# Side-chain substitutions in a minibinder against YhfA

A tyrosine on the target, sitting on a helical surface among aliphatic and charged side chains, is the landmark of this site. The target is protein YhfA from Bacteroidota, possibly a single domain of it, and the binder is a 65-residue minibinder.

Target sequence: MKVELKRVDNAFHFEAVGAAGVPVNIDANPEVGGNNAGARPMEMILMGLGGCSAIDITLILKKQKQEITDFRIHIDGDREANATPAVFTNIRIHYALSGNLDEQKVKRAIDLSMDKYCSVTAILNKTAQISYTFSINAVSVEV

Starting binder: SERYKELRRRARTVEDYEAASDQAPEDIDDDYALKSGLLDVLFDEEGEESDEAREAHDRFFERNQ

The predicted pose of the binder on its target:
């Protein structure tokens, strides 16, 4: 797997491309001289976690003959206090799904991703505790 | 379509999908091709899993533990 980054301003805005050739924007907070033209690097770690697990879950639900009509993910993470560099120590994910979905099949799909398939989860689990919750049609499901 | 595509098309078991993955070109995103194959072992055409299918599927992950 190969990626290329290019600085595209005179500050901290980078464009990154991978296999699809579609740019992703990276930038810093204006308080440190950025232009807010893209995600922060540590936000991209959480975006990678959400994206990797979302693709897994979508694929698994399709194999389970479950059809989603909307899929949203909310992630927040805590970083190590008083450290530089400061890594994520706790990450919480909420999977908000919509559709005529079987609760047990949705839980199975998320568990398969978290326990078996998601490479980003496997990387981040070395230094962070990752937990999740989920809802179906805005009704939270006991995990 | 070469050797990899043929192996992938004929694959039915975990062992078949693993063998196909070993022939994947370096520039292929094999991550999702392998995942899809392993899930086809796990889930039947109605989206259900049997004890036999679950055991076969889980054997792959135990070996790569």
């Amino acid at each position: 797997m190969k990626v290329e980054l290019k600085r595209v301003d005179n500050a901290f805005h980078f464009e990154a491309v991978g296999a699809a050739g579609v740019p992703v924007n990276i930038d810093a907070n204006p308080e440190v001289g950025g232009n807010n033209a893209g995600a922060r690097p540590m936000e991209m770690i959480l975006m990678g976690l959400g994206g990797c697990s979302a693709i897994d879950i979508t694929l698994i639900l399709k194999k389970q003959k479950q059809e989603i009509t909307d899929f949203r993910i909310h992630i927040d993470g805590d970083r190590e206090a008083n450290a530089t560099p400061a890594v994520f120590t706790n990450i919480r994910i909420h999977y908000a799904l919509s559709g005529n979905l079987d609760e047990q099949k949705v839980k199975r799909a998320i568990d398969l991703s978290m326990d078996k398939y998601c490479s980003v989860t496997a990387i981040l689990n070395k230094t962070a505790q990752i937990s999740y919750t989920f809802s179906i049609n805005a009704v939270s499901v006991e995990v | 379509s070469e050797r990899y595509k043929e192996l992938r098309r004929r694959a039915r078991t975990v062992e078949d999908y693993e063998a196909a993955s070993d022939q994947a070109p370096e520039d292929i995103d094999d991550d999702y091709a392998l995942k899809s194959g392993l899930l086809d072992v796990l889930f039947d055409e109605e989206g259900e899993e049997s004890d036999e299918a679950r055991e076969a599927h889980d054997r792959f992950f135990e070996r790569n533990q």

The structures are models, and every binding outcome comes from a computed assessment of the interface rather than a measurement.

That tyrosine is Y117, and the binder meets it with helices 3 and 4. Each mutant is built on, and compared with, the best design so far, called the reference. Substitutions always refer to the binder.

## 1. F61M

F61, in binder helix 4, rests against target K116 and Y117. With methionine there, predicted affinity is lower. M61 touches target D115 instead of either original partner, suggesting that a flexible chain is a poor substitute for the flat ring. F61 stays.

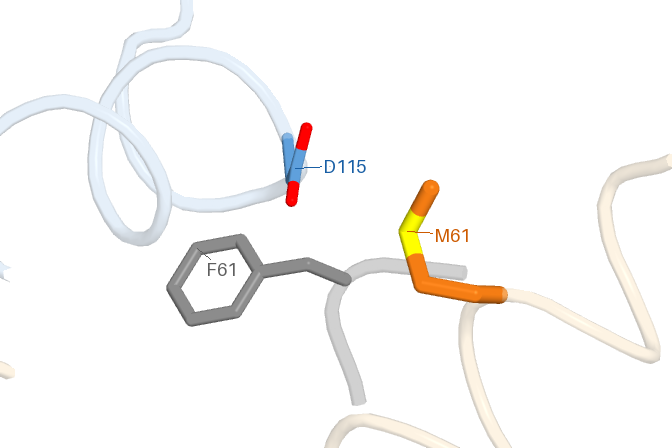
F61M near target D115, with the old binder overlaid on the new pose, the old side chain gray, the new one orange and target residues blue. Only one of the repeated predictions is pictured each time, with dashes for its possible hydrogen bonds; a bond that most other predictions lack is treated as absent in the text.

## 2. P25Y

P25 lies in binder helix 2 and has no lasting contact with the target. The mutant is predicted to bind more tightly and becomes the reference. Y25 makes no steady contact either, so the interface offers no direct explanation. Removing a proline may help the helix.

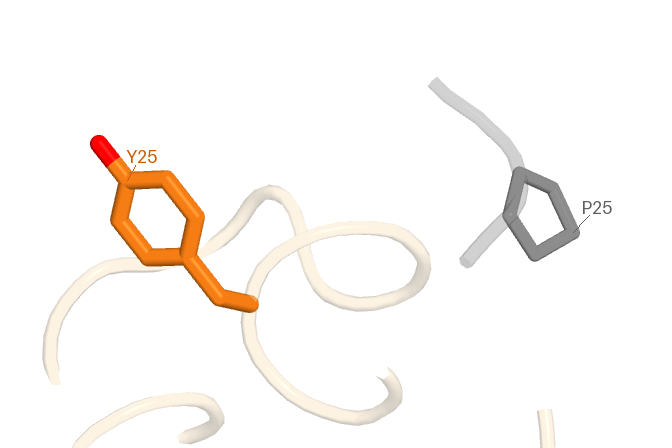
P25Y, with the old binder overlaid on the new pose and no target residue near enough to draw.

## 3. F61Q

Glutamine now replaces the ring lying against target K116 and Y117. This mutant ranks far worse and is dropped. Q61 reaches K116 but not Y117, and binder S36 loses a contact with target L59. A polar amide probably cannot supply the surface that Y117 needs.

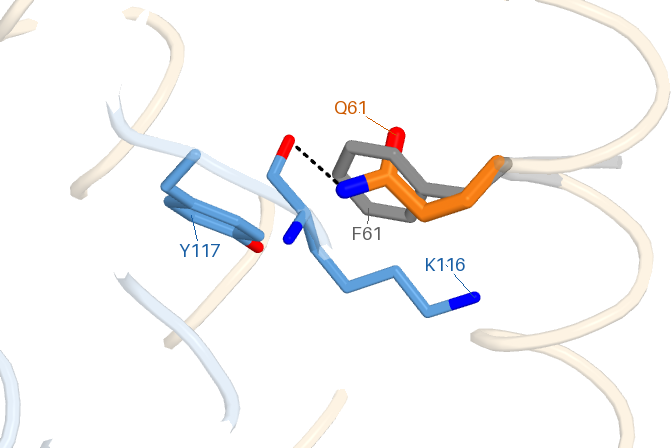
F61Q with target K116 and Y117.

## 4. K35E, L39H, E49R

In helix 3, K35 forms a salt bridge with target D56, lies against Y117 and hydrogen-bonds to its backbone. Binder L39 contacts target L59, I60, K63 and Y117, while loop residue E49 pairs with target R108.

Predicted affinity falls sharply, and the reference stands. The model cannot place this binder reliably. Both charge reversals could turn attraction into repulsion, and histidine brings polarity to a greasy patch, but their effects cannot be separated.

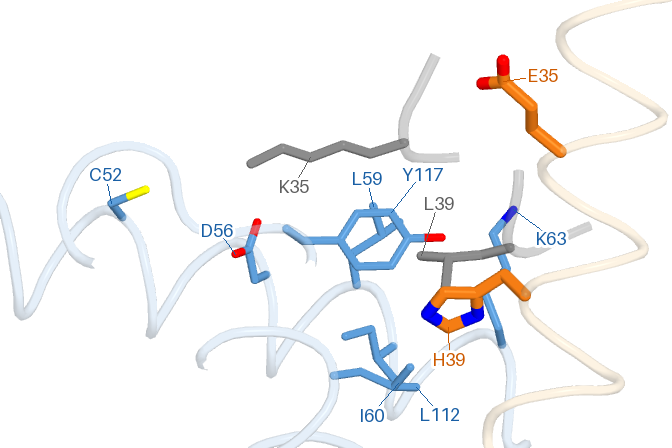
K35E and L39H overlaid on the earlier pose, with target residues including D56, L59, I60, K63 and Y117.

## 5. L39V

Valine shortens the helix 3 leucine that spans target L59, I60, K63 and Y117. The predicted effect is strongly negative, so L39 stays. V39 no longer reaches L59, and binder S36 loses its hydrogen bond to target K63. Hydrophobicity alone seems insufficient here: leucine's reach, and perhaps its better fit in a helix, also count.

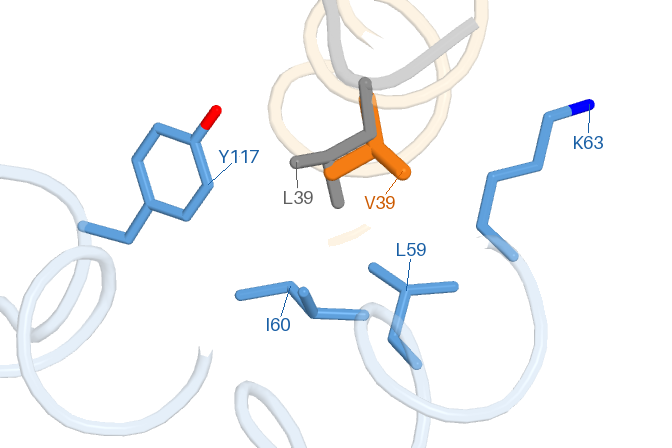
L39V with target L59, I60, K63 and Y117.

## 6. L42I, E49I, Q65H

L42, in helix 3, touches target L112. In the binder's loops, E49 pairs with target R108, and Q65 just grazes target K116. The mutant is predicted to bind much more weakly and is set aside.

I42 has no steady contact, while H65 remains peripheral. I49 and binder F43 now lie against R108, but the salt bridge is gone. Either that loss or the missing L112 contact could be responsible.

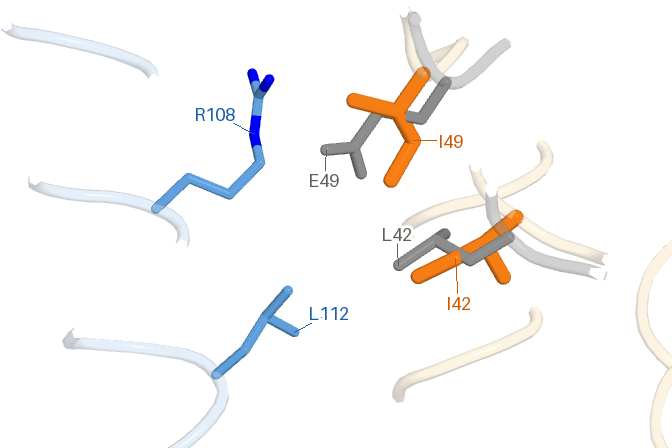
E49I and L42I with target R108 and L112.

## 7. S36D

S36, in helix 3, touches target L59 and hydrogen-bonds to K63. Aspartate raises predicted affinity, and this mutant becomes the reference. D36 gives up the L59 contact but forms a salt bridge with K63, which already pairs with binder D40. The lysine's positive charge likely favors a carboxylate over a neutral hydroxyl.

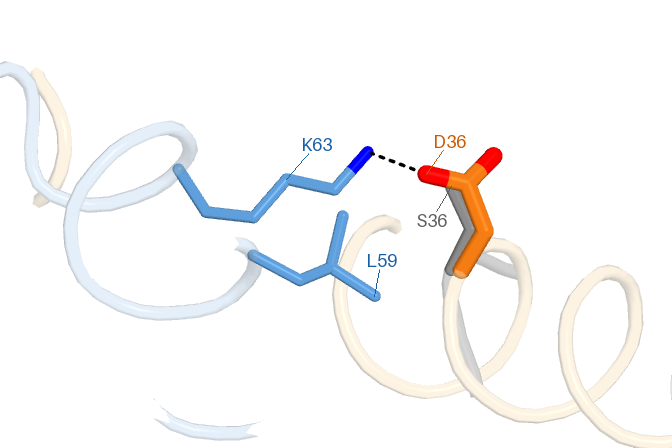
S36D with target L59 and K63.

## 8. L42A

Alanine trims the helix 3 leucine that meets target L112. The mutant ranks far worse, so L42 is retained. A42 has no stable partner, and new contacts from binder Y32 to target L59 and binder R54 to target R108 do not compensate. Since isoleucine also missed L112, leucine's length and shape both appear to matter.

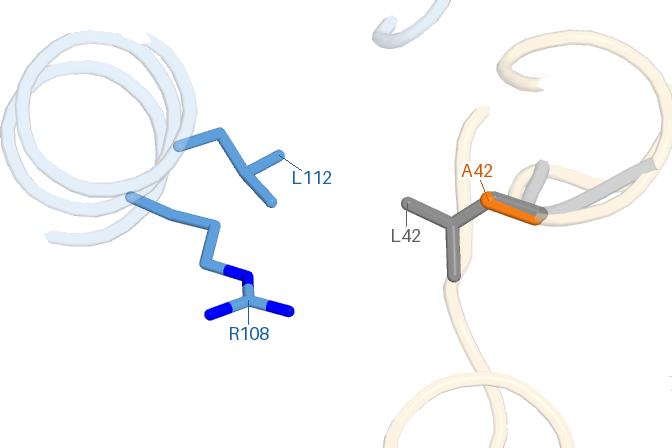
L42A with target R108 and L112.

## 9. K35L, L38R, E49M

K35 engages target D56 and Y117, its helix 3 neighbor L38 leans on Y117, and E49 pairs with target R108. Predicted binding is much worse, and nothing is carried forward. No dependable bound arrangement emerges. Removing salt-bridge partners and placing a charge where leucine met the tyrosine are both plausible causes.

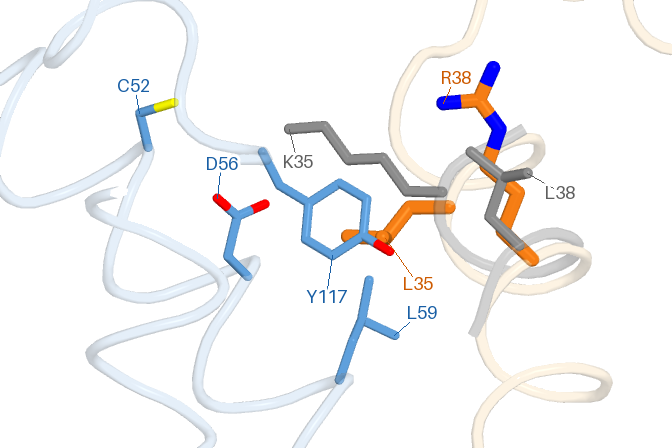
K35L and L38R with target C52, D56, L59 and Y117.

## 10. K35W, F43H, E48L

Besides K35, the partner of target D56 and Y117, this mutant changes the loop after helix 3. There F43 nestles among target I60, K63, Q64 and L112, and E48 pairs with target K105.

The predicted effect is heavily negative, leaving the reference unchanged. The binder's placement is too uncertain to read contacts from. Lost charge pairs, tryptophan's bulk or histidine's polarity could each contribute.

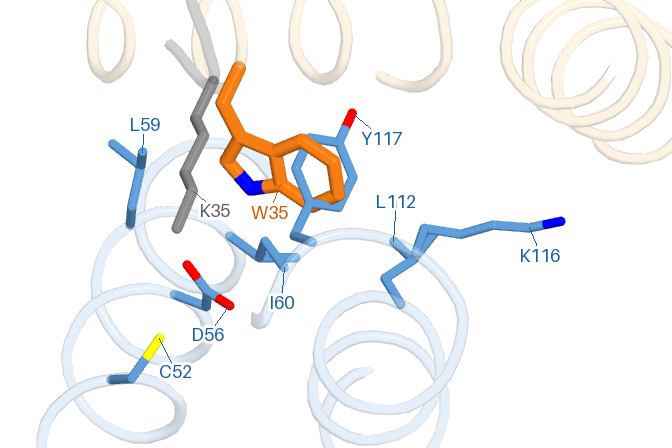
K35W overlaid on the earlier pose, with target residues including C52, D56, L59 and Y117.

## 11. Y32L, E45D, R54L

Y32, in helix 3, contacts target I55, and loop residue E45 brushes target K65. R54, in helix 4, sits near the like-charged target R108. The combination is predicted to bind worse and is not kept.

L32 still meets I55, D45 still brushes K65, and L54 only skims R108. Removing the apparent repulsion is not enough to improve this combination, and the contacts do not explain the decline.

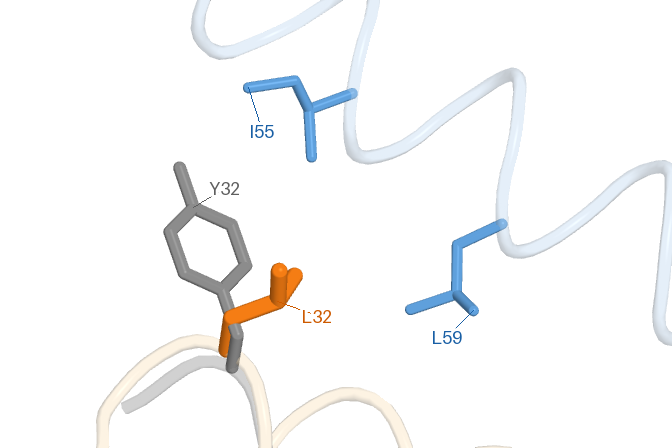
Y32L with target I55 and L59.

## 12. D44F

D44 sits in the loop after helix 3, without a steady target partner. With phenylalanine, predicted affinity is far lower, so D44 stays. The model finds no trustworthy docking for the mutant. There is no lost D44 contact to blame, but aspartate may help shape the loop that presents binder F43, E48 and E49.

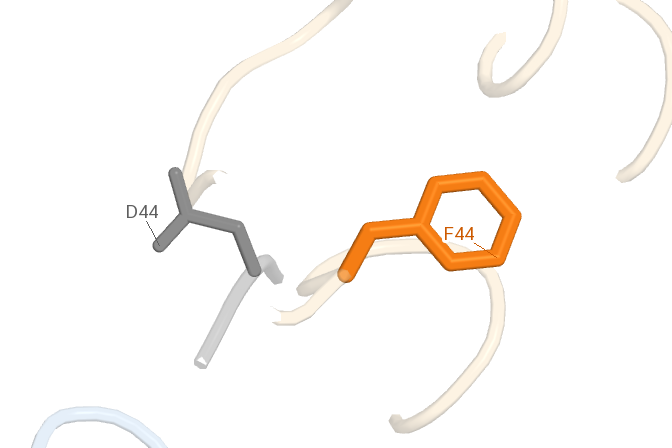
D44F, with no target residue close enough to show.

## 13. Q23A, D29S, F43Y

Q23, in helix 2, and D29, in a loop, have no lasting target contacts. F43 lies among target I60, K63, Q64 and L112. The mutant is predicted to bind better, and all three substitutions enter the reference.

Y43 preserves the ring's contacts and adds a hydrogen bond to Q64, while the backbone of binder G47 gains one to target K105. A23 and S29 have no steady partners. Tyrosine plausibly suits a hydrophobic patch with a polar rim, but no mutant isolates its contribution.

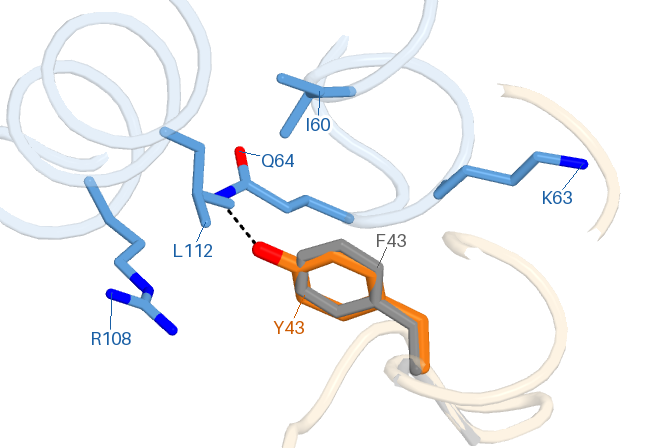
F43Y with target I60, K63, Q64, R108 and L112.

## 14. H57F

H57, in helix 4, lies against target Y117 and hydrogen-bonds to it. The phenylalanine mutant ranks worse, so histidine stays. F57 contacts Y117 and L112 but cannot make that bond. Although the backbone of binder K35 gains a hydrogen bond to Y117, binder L38 loses Y117 and L42 loses L112. The larger, nonpolar ring may be displacing its neighbors.

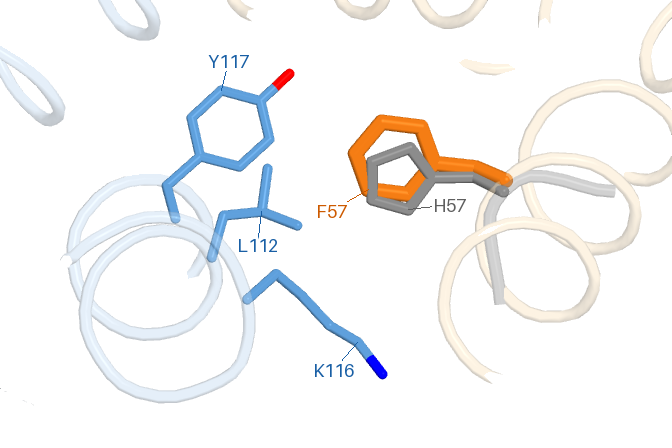
H57F with target L112, K116 and Y117.

## 15. D36M, E49D, H57F

D36 and E49 form salt bridges with target K63 and R108, respectively, and H57 hydrogen-bonds to target Y117. This mutant is predicted to bind far more weakly and is discarded.

M36 touches L59 and K63 without a charge pair, and the shorter D49 scarcely reaches R108. F57 brings the same rearrangement as before. Binder Y43 also loses target I60, while Y32 gains L59. The drop exceeds that of H57F alone, suggesting an added cost from D36M, E49D or both.

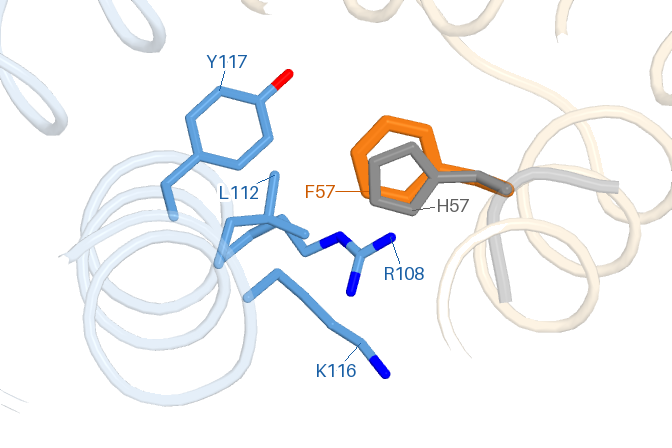
H57F in the combined mutant, with target R108, L112, K116 and Y117.

## 16. K35V

Here the helix 3 lysine that engages target D56 and Y117 is changed on its own. Predicted affinity is lower, and K35 is kept. V35 still touches Y117 but loses the salt bridge and the hydrogen bond to that residue's backbone. Lysine probably fits because it combines a hydrocarbon stem with a charged tip.

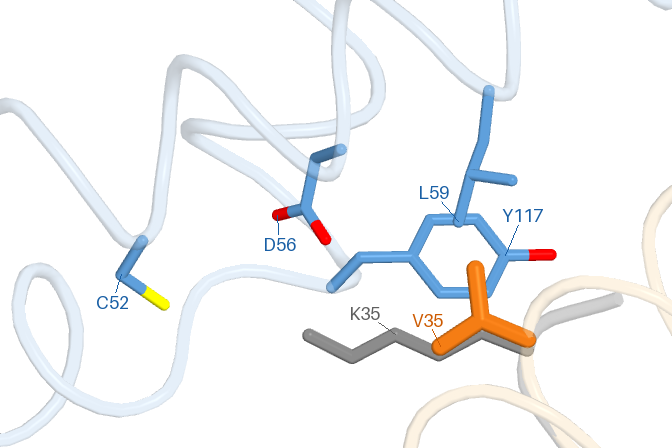
K35V with target C52, D56, L59 and Y117.

## 17. F61L

Leucine replaces the helix 4 ring that covers target K116 and Y117. The predicted effect is strongly negative, so F61 remains. L61 holds only K116. Binder L38 loses Y117 and L42 loses L112, although Y32 gains target L59. Methionine, glutamine and leucine all miss Y117, which points to a need for the aromatic ring.

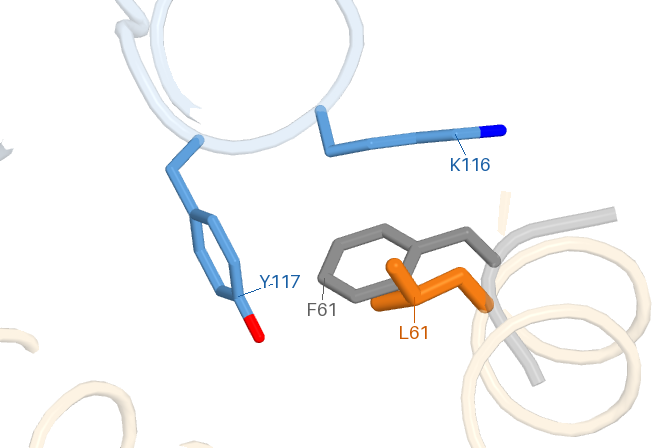
F61L with target K116 and Y117.

## 18. E45S

Loop residue E45 makes only glancing contact with target K65. Serine leaves predicted affinity about the same, and the reference is unchanged. S45 is similarly marginal, so the charge here seems to contribute little.

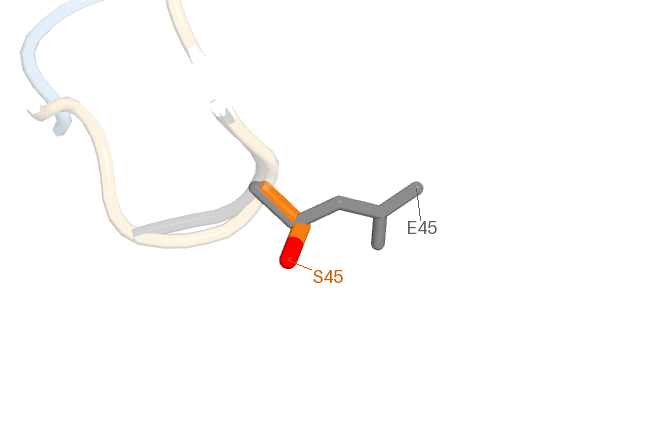
E45S, with no target residue within drawing range.

## The final design

The best design is mutant 13, which carries Q23A, P25Y, D29S, S36D and F43Y. It ranks far better than the start, and its predicted interface is confident.

Final binder: SERYKELRRRARTVEDYEAASDAAYEDISDDYALKDGLLDVLYDEEGEESDEAREAHDRFFERNQ

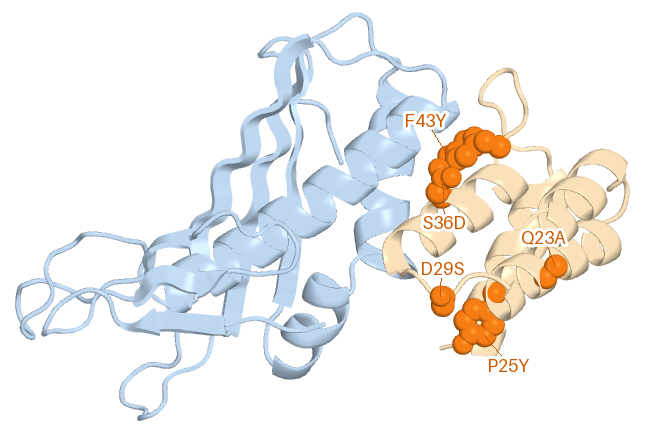
The final complex, with the target pale blue, the binder pale orange and side chains that differ from the start shown as orange spheres.

## What this target wants

Around target Y117, the predictions favor an aromatic ring at binder position 61, a hydrogen-bonding histidine at 57 and a lysine at 35 that also reaches target D56. Binder L38 adds to this cluster, though it is never changed alone.

Across target L59, I60 and L112, they favor full-length leucines at binder positions 39 and 42. Position 43 holds an aromatic ring, with tyrosine also able to bond to target Q64.

The target's basic residues appear to want acidic partners: binder D36 and D40 for K63, E48 for K105 and E49 for R108. Only D36 is supported by a single substitution.

The predictions argue against shortening the leucines, replacing the ring at 61 or trading polar partners of D56 and Y117 for purely hydrophobic ones. Positions without target contacts also need care: the models prefer tyrosine to proline at binder position 25 and strongly disfavor phenylalanine at 44.